# Fitting a minibinder to a GCN5-related N-acetyltransferase

A protein surface that mixes charged, polar and oily groups poses a chemical problem. Covering the oily groups is favorable, but each polar group buried alongside them gives up water and needs a new partner. Here that surface belongs to a GCN5-related N-acetyltransferase from Exiguobacterium, and the design is a 63-residue minibinder.

Target sequence: MELKRADQKIEAYQEGQAVGEITYSDTKGGKWIIDHTYVDPNHRNQQIGEQLVKAIVEWAREEQVKLLPLCPFAKKEFEQTPDYADVSA

Starting binder: DEELLDEFLRFMERHLSRPRSPEFHRAAYRAFKREFGPRARRGLRIFKRILRRMFGEDFTVDD

Predicted starting complex, target first:
Amino acid sequence: MELKRADQKIEAYQEGQAVGEITYSDTKGGKWIIDHTYVDPNHRNQQIGEQLVKAIVEWAREEQVKLLPLCPFAKKEFEQTPDYADVSA
Amino acid sequence: DEELLDEFLRFMERHLSRPRSPEFHRAAYRAFKREFGPRARRGLRIFKRILRRMFGEDFTVDD
């Protein structure tokens, strides 16, 4: 699986096919709002959503911003992953 | 300013943390505009962007 950063999103590809994405809104005040997480229903249970959240966390660390996980999937992932506390808004 | 951004983020978390009907989200947008309007133009733009991501780029609100 390949993860690609684009304008305010990370896309997940498997064998060249889009299988998921995670998006954020930039507040321009050092905070990104994670507002949408999508995983192709035919690729459930492959931890694609979890990998997308991990990738946007890594991106936020590089950019020195904080994340507000607004979308339900990301919110649950942050609640279950203490390692993400350093970038939690 | 930073305090207004925090108020905006808390409002967003309360009202957009899970999908609801389009009518619910339009009402939430109107309530936000009523409460913060003149002070929150950036917040209104972000709010609309999030709603379009939830419901499609052709989703509209009452400005």
């Amino acid at each position: 699986m390949e993860l690609k950063r684009a304008d305010q999103k990370i896309e997940a590809y498997q064998e060249g096919q889009a299988v998921g994405e995670i998006t954020y809104s930039d507040t321009k005040g050092g905070k990104w709002i994670i507002d949408h997480t999508y995983v192709d229903p035919n690729h459930r249970n492959q931890q694609i959503g979890e990998q997308l959240v991990k990738a946007i966390v890594e991106w936020a660390r590089e950019e020195q911003v904080k994340l507000l996980p607004l979308c339900p999937f990301a919110k649950k992932e942050f609640e279950q992953t203490p390692d993400y506390a350093d970038v939690s808004a | 300013d930073e305090e207004l951004l925090d108020e905006f983020l808390r409002f967003m978390e309360r009202h957009l943390s899970r999908p609801r009907s389009p009518e619910f989200h339009r009402a939430a947008y109107r309530a936000f505009k009523r409460e913060f309007g003149p002070r929150a133009r950036r917040g209104l733009r972000i709010f609309k962007r999030i709603l379009r991501r939830m419901f499609g780029e052709d989703f509209t609100v009452d400005d």

All structures and outcomes here come from computation, with nothing measured by experiment. Each candidate carries mutations in the binder and is compared with the reference, the best design so far. The first reference is the starting binder, which cannot be placed on the target with confidence.

## 1. L9F/L16V/I46T/R49H

Problem: These mutations alter L9 in helix 1, L16 in a loop, and I46 and R49 in helix 3, none with reliable contacts. Does predicted binding go down?

Solution: Yes, it goes down, and the reference stays. The candidate's placement is also uncertain, so contacts cannot explain the loss, and no single mutation can be blamed.

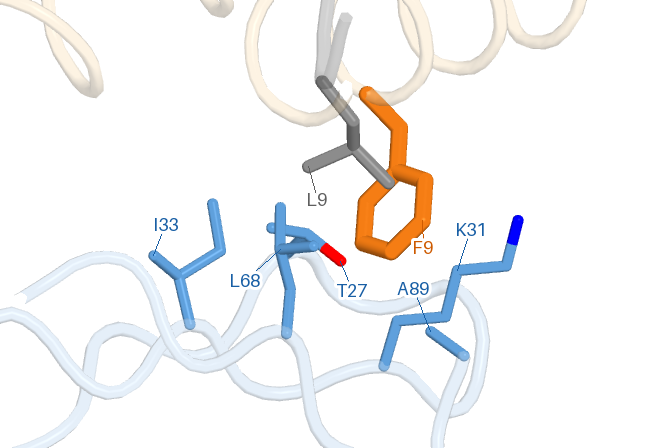
L9F is shown with the old side chain in gray, the new one in orange, and target residues including T27, K31, I33 and L68 in blue. Throughout, dashed lines are the polar contacts of just the one model drawn; some don't hold up in repeat predictions, and the text doesn't count them.

## 2. L5F/L9Y/L16F/I50Y

Problem: Aromatic rings replace L5 and L9 in helix 1, loop residue L16, and I50 in helix 3, all without established partners. Is this candidate predicted to bind more strongly?

Solution: No, it appears to bind more weakly and is dropped. Rings offer more surface but need more room; without a dependable pose, whether that matters here is unknown.

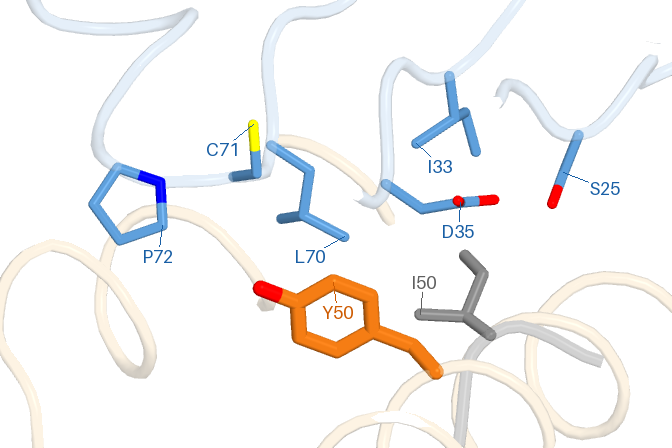
I50Y is shown with target residues including S25, I33, D35 and L70.

## 3. S17N

Problem: A loop serine with no assignable contacts trades its hydroxyl for a larger amide. Keep or toss?

Solution: Toss; predicted binding worsens. The binder still has no trustworthy placement, leaving the cause open.

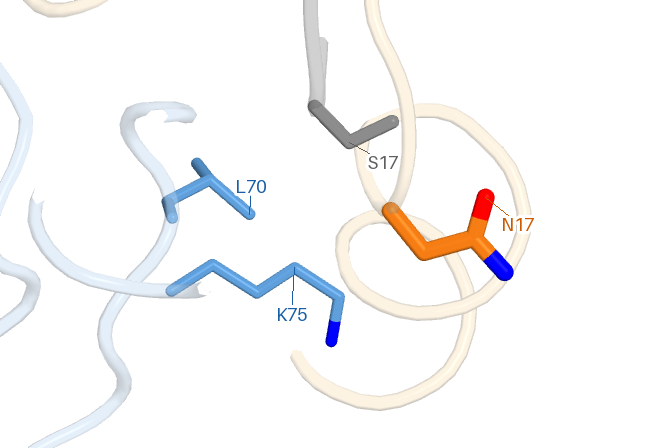
S17N is shown with target L70 and K75.

## 4. R18E

Problem: Loop residue R18, also without a known partner, switches from positive to negative. How does R18E look for binding?

Solution: Promising: modelled binding improves, and this candidate becomes the reference. The binder now adopts a credible pose, although E18 makes no consistent target contact. Reversing a charge in this arginine-rich binder may improve its electrostatic balance, but the contacts do not establish that.

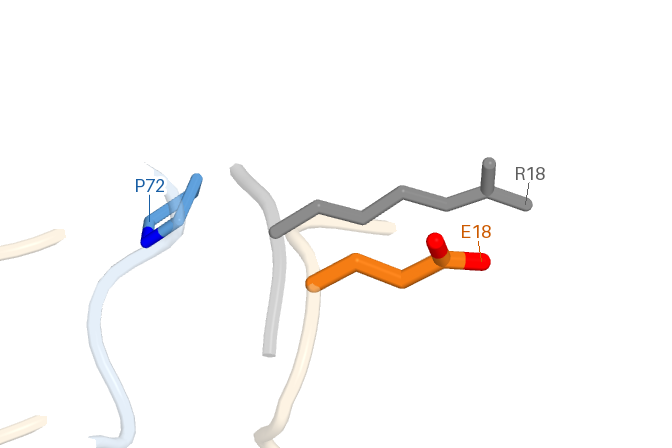
R18E is shown with target P72.

## 5. T60E

Problem: T60 lies in the loop at the binder's tail and has no lasting contact with the target. With glutamate here, does predicted binding fall?

Solution: Yes, it falls, so T60 stays. The pose becomes uncertain, for no reason evident from the contacts. Adding negative charge is apparently no general recipe.

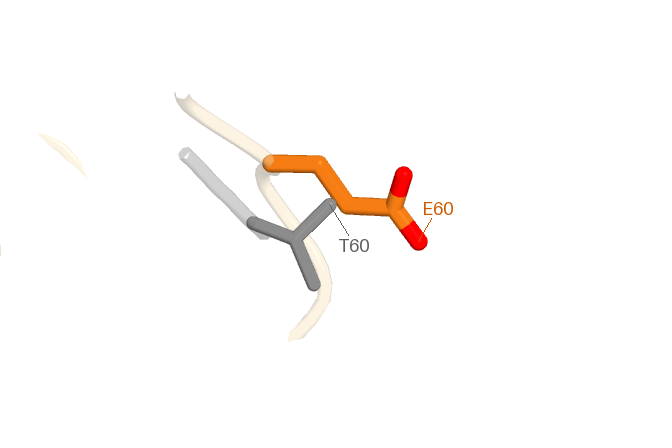
T60E is shown with no target residue near enough to draw.

## 6. R42Q

Problem: R42 in helix 3 rests against target K28. Glutamine is shorter and neutral. Is the R42Q candidate expected to bind more tightly?

Solution: No, it is expected to bind more weakly, and the reference stands. The candidate cannot be placed reliably, so what glutamine does near target K28 is unclear.

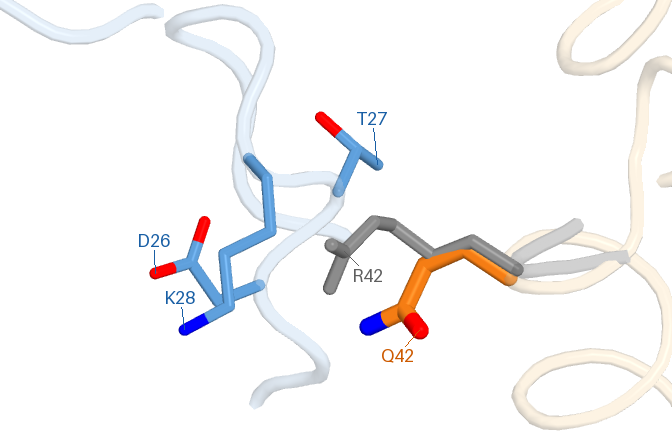
R42Q is shown with target D26, T27 and K28.

## 7. R42D

Problem: The same arginine, lying against target K28, now becomes a short, negative aspartate. Is it worth keeping?

Solution: Either choice would do. Predicted binding is about the same, so the reference retains R42. D42 finds no regular partner, and binder F8 and I50 lose their packing against target I33. Binder R53 moves a hydrogen bond from target S25 to T23. The contact with target K28 therefore seems dispensable, perhaps because the interface can rearrange.

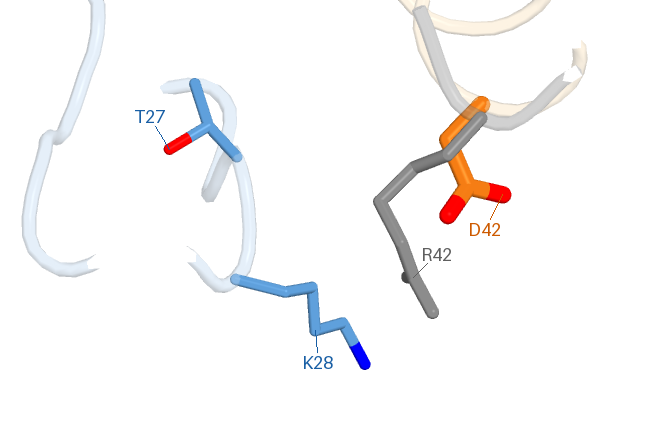
R42D is shown with target T27 and K28.

## 8. H15F

Problem: H15 in helix 1 does not consistently touch the target. How does a nonpolar phenylalanine look in its place?

Solution: Unremarkable, with computed binding essentially unchanged, and H15 stays. F15 also fails to engage the target, so its added hydrophobicity probably has nothing to cover at the interface.

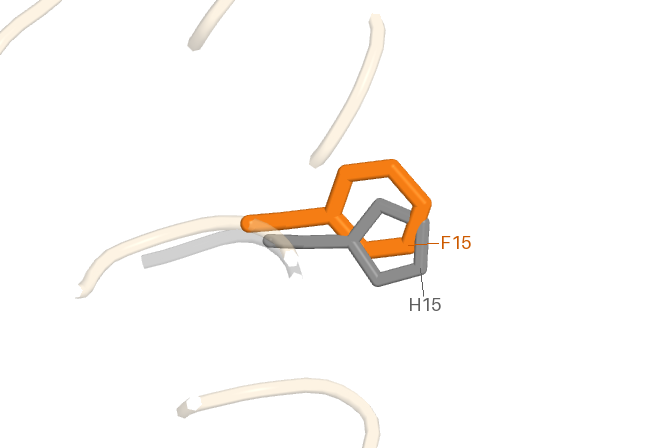
H15F is shown with no target residue in drawing range.

## 9. I46H

Problem: I46 in helix 3 packs against target T27. When histidine replaces it, does predicted binding go down?

Solution: Yes, it drops sharply, and I46 is retained. No convincing pose remains. Isoleucine's branched hydrocarbon plausibly suits the methyl group of threonine, whereas a flat, polar ring may fit poorly and cost more to remove from water.

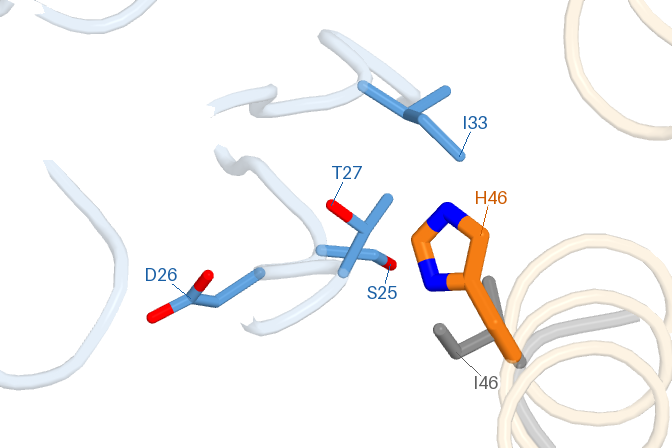
I46H is laid onto the earlier design's pose, with target S25, D26, T27 and I33.

## 10. M12F/P19D/M54W/V61I

Problem: M12 in helix 1 lies against target I33, and loop residue P19 grazes target P72. Neither M54 in helix 3 nor V61 in the tail has a steady target partner. Is the combined candidate predicted to bind more strongly?

Solution: Yes, it appears to bind far more strongly, and all four mutations enter the reference. F12 keeps the packing against target I33. W54 hydrogen-bonds to the backbone of target D35 and leans on target L70, while D19 and I61 make no persistent contact.

Elsewhere, binder E18 gains a hydrogen bond to target H36, and binder R42 exchanges its packing for hydrogen bonds to the backbone of target T27 and K28. Binder F8 loses contact with target I33, as does binder I50 with target D35.

Tryptophan is an attractive explanation because it combines a broad nonpolar face with a hydrogen-bond donor. However, the mutations arrive together, so this comparison cannot divide the credit.

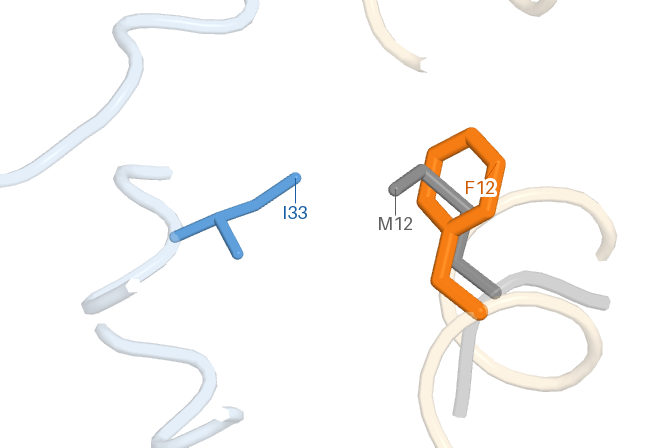
M12F is shown with target I33.

## 11. F59A

Problem: F59, in the tail loop, has no sustained contact with the target. Alanine removes its ring. Keep or toss?

Solution: Toss; predicted binding worsens greatly, and the placement becomes unreliable. Target contacts do not explain this. The ring may support the binder's own fold and so help to position other residues.

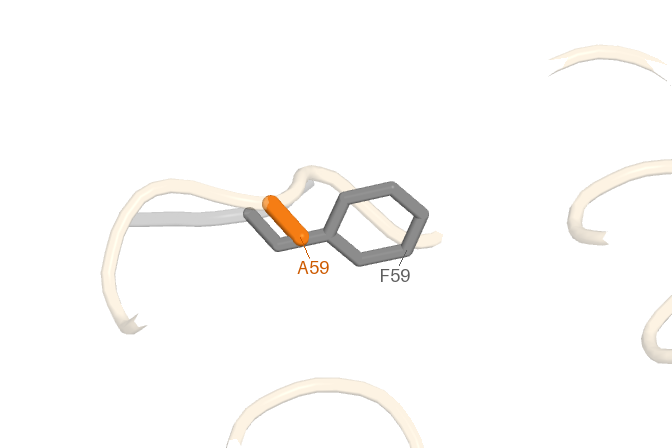
F59A is laid onto the earlier design's pose, with no target residue close enough to draw.

## 12. E18Q

Problem: Loop residue E18 hydrogen-bonds to target H36. How does glutamine, similar in shape but uncharged, look for binding?

Solution: Poor; modelled binding deteriorates, and E18 stays. Q18 still hydrogen-bonds to target H36, which suggests that charge matters beyond the bond itself. That reading also fits glutamate's earlier advantage over arginine.

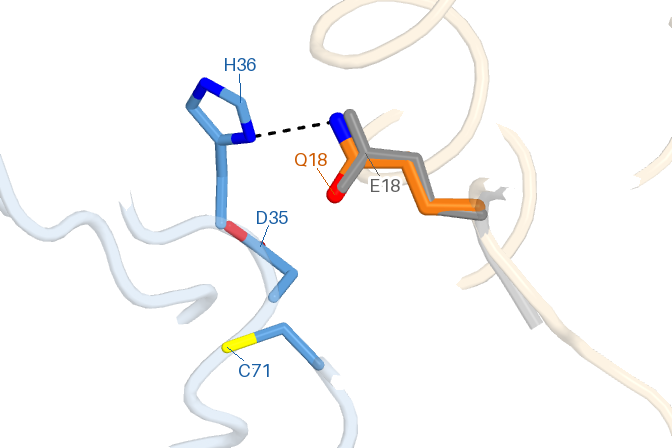
E18Q is shown with target D35, H36 and C71.

## 13. R42N

Problem: R42 in helix 3 now hydrogen-bonds to the backbone of target T27 and K28. After mutation to asparagine, does predicted binding go down?

Solution: No, it goes up instead, and R42N joins the reference. N42 only brushes target T27, but binder R45 gains a hydrogen bond to that residue's backbone. Binder E13 and L16 lose their packing against target L68 and L70, respectively.

A short side chain may let R45 approach the target loop. Yet glutamine fares worse than arginine and aspartate about the same in an earlier reference, so neither shortness nor neutrality alone explains the gain. The surrounding sequence may matter too.

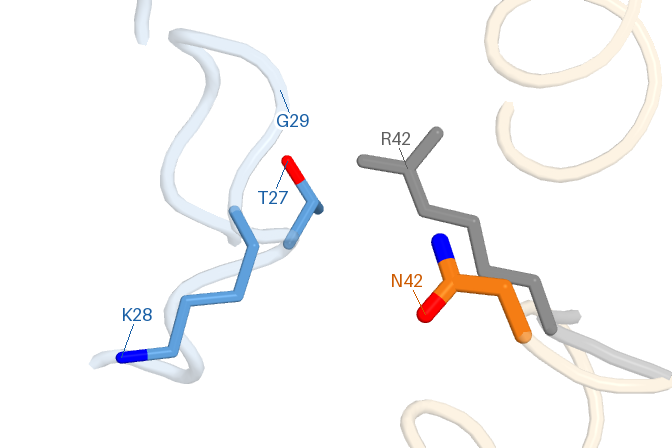
R42N is shown with target T27, K28 and G29.

## 14. E57P

Problem: Loop residue E57 has no regular target partner. Proline removes its charge and restricts the backbone. Is stronger binding predicted?

Solution: No, it appears comparable, and E57 remains. P57 does not engage the target either, and the loop presumably accommodates both residues.

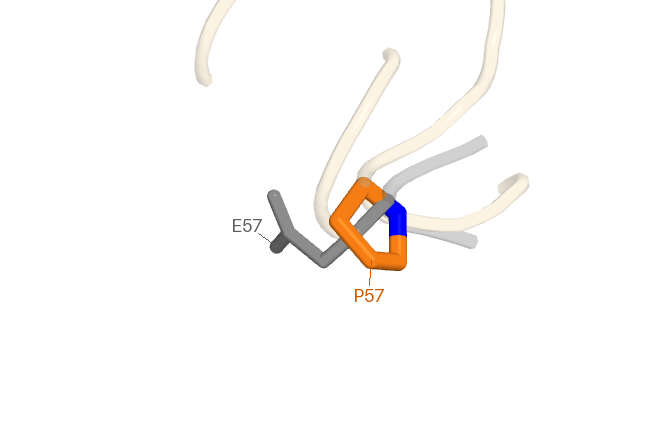
E57P is shown with no target residue near enough to include.

## 15. F59A

Problem: In the reference that now carries N42, tail residue F59 still lacks a stable target contact. Keep or toss alanine in this setting?

Solution: Toss; computed binding is much worse. A59 makes no steady contact either, but the pose shifts. Binder R45 loses its hydrogen bond to the backbone of target T27, and binder R53 loses its bond to target T23. These indirect losses fit a structural role for the ring in both settings.

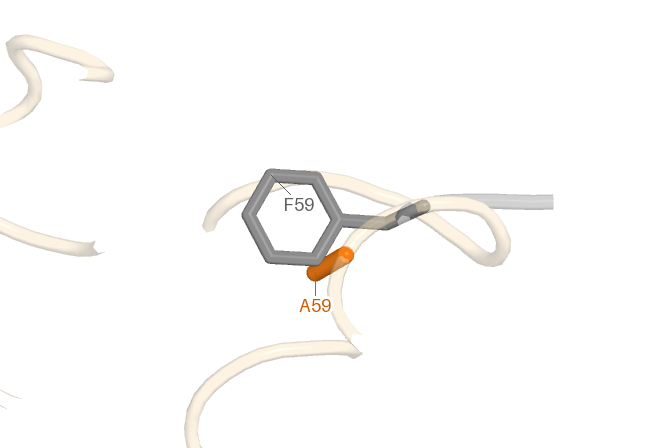
F59A is shown with the old binder laid onto the new pose and no target residue in drawing range.

## 16. R49E

Problem: R49 in helix 3 hydrogen-bonds to target Q8 and lies against target S25. How does a charge reversal look here?

Solution: Very poor; predicted binding deteriorates steeply, and R49 stays. E49 keeps a hydrogen bond to target Q8 but loses the packing. New bonds from binder N42 and R45 to the backbone of target T27 and D26, respectively, do not compensate. Glutamate may be too short to cover target S25, and acidic target residues such as D26 may repel it.

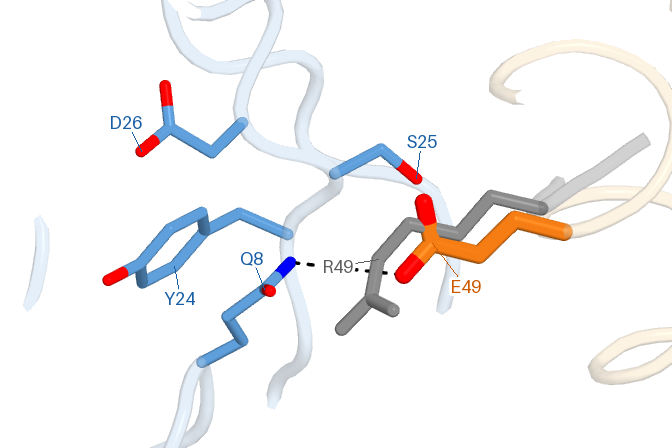
R49E is shown with target Q8, Y24, S25 and D26.

## 17. W54R

Problem: W54 in helix 3 touches target L70 and hydrogen-bonds to the backbone of target D35. Arginine can also donate hydrogen bonds. Does predicted binding fall with W54R?

Solution: Yes, it falls a long way, and W54 is kept. The candidate has no dependable pose. Since methionine makes no steady contact here either, the position probably benefits from tryptophan's pairing of a rigid nonpolar ring with a donor.

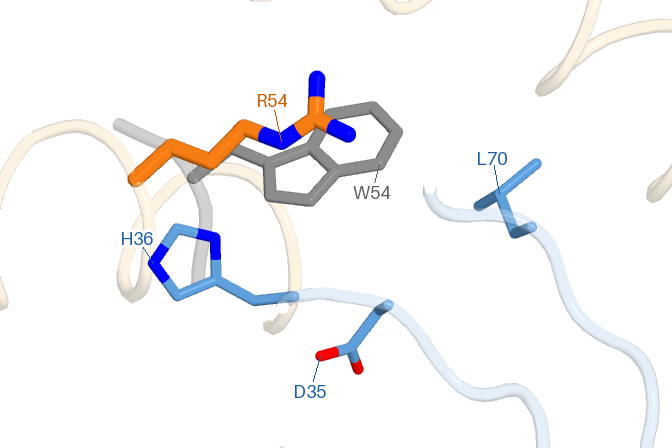
W54R is shown with target D35, H36 and L70.

## What this target wants from a binder

The best design is candidate 13, which carries M12F/R18E/P19D/R42N/M54W/V61I. It has a confidently modelled interface and is predicted to bind far better than the starting binder.

Final sequence: DEELLDEFLRFFERHLSEDRSPEFHRAAYRAFKREFGPRARNGLRIFKRILRRWFGEDFTIDD

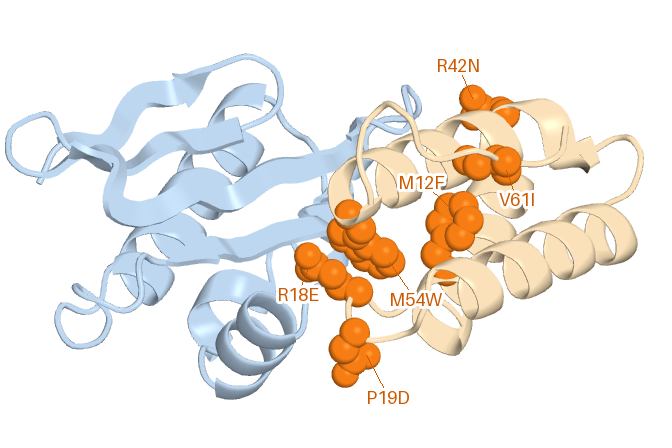
The final complex is shown with the target in pale blue, the binder in pale orange, and side chains that differ from the start as orange spheres.

The predictions favor nonpolar cover for target I33, L68 and L70, supplied by binder L9, F12, I50 and W54, with binder L5 and I46 against target T27. Polar contacts complete the fit. Binder D6 forms a salt bridge with target K31, and binder R53 forms one with target D35 while hydrogen-bonding to T23 and the Y24 backbone. Binder R45 bonds to the backbone of target T27. Several of these roles rest on the modelled structure alone.

Single mutations give firmer support. On the binder, the predictions favor a branched hydrocarbon at 46, tryptophan at 54, a long positive side chain at 49 facing target Q8 and S25, and an acid at 18 facing target H36. In the final setting, they also favor asparagine at 42. They argue against histidine at 46, arginine at 54, reversing the charge at 49 and neutralizing it at 18. They also disfavor stripping the ring from F59, which seems to support the interface without steadily touching the target.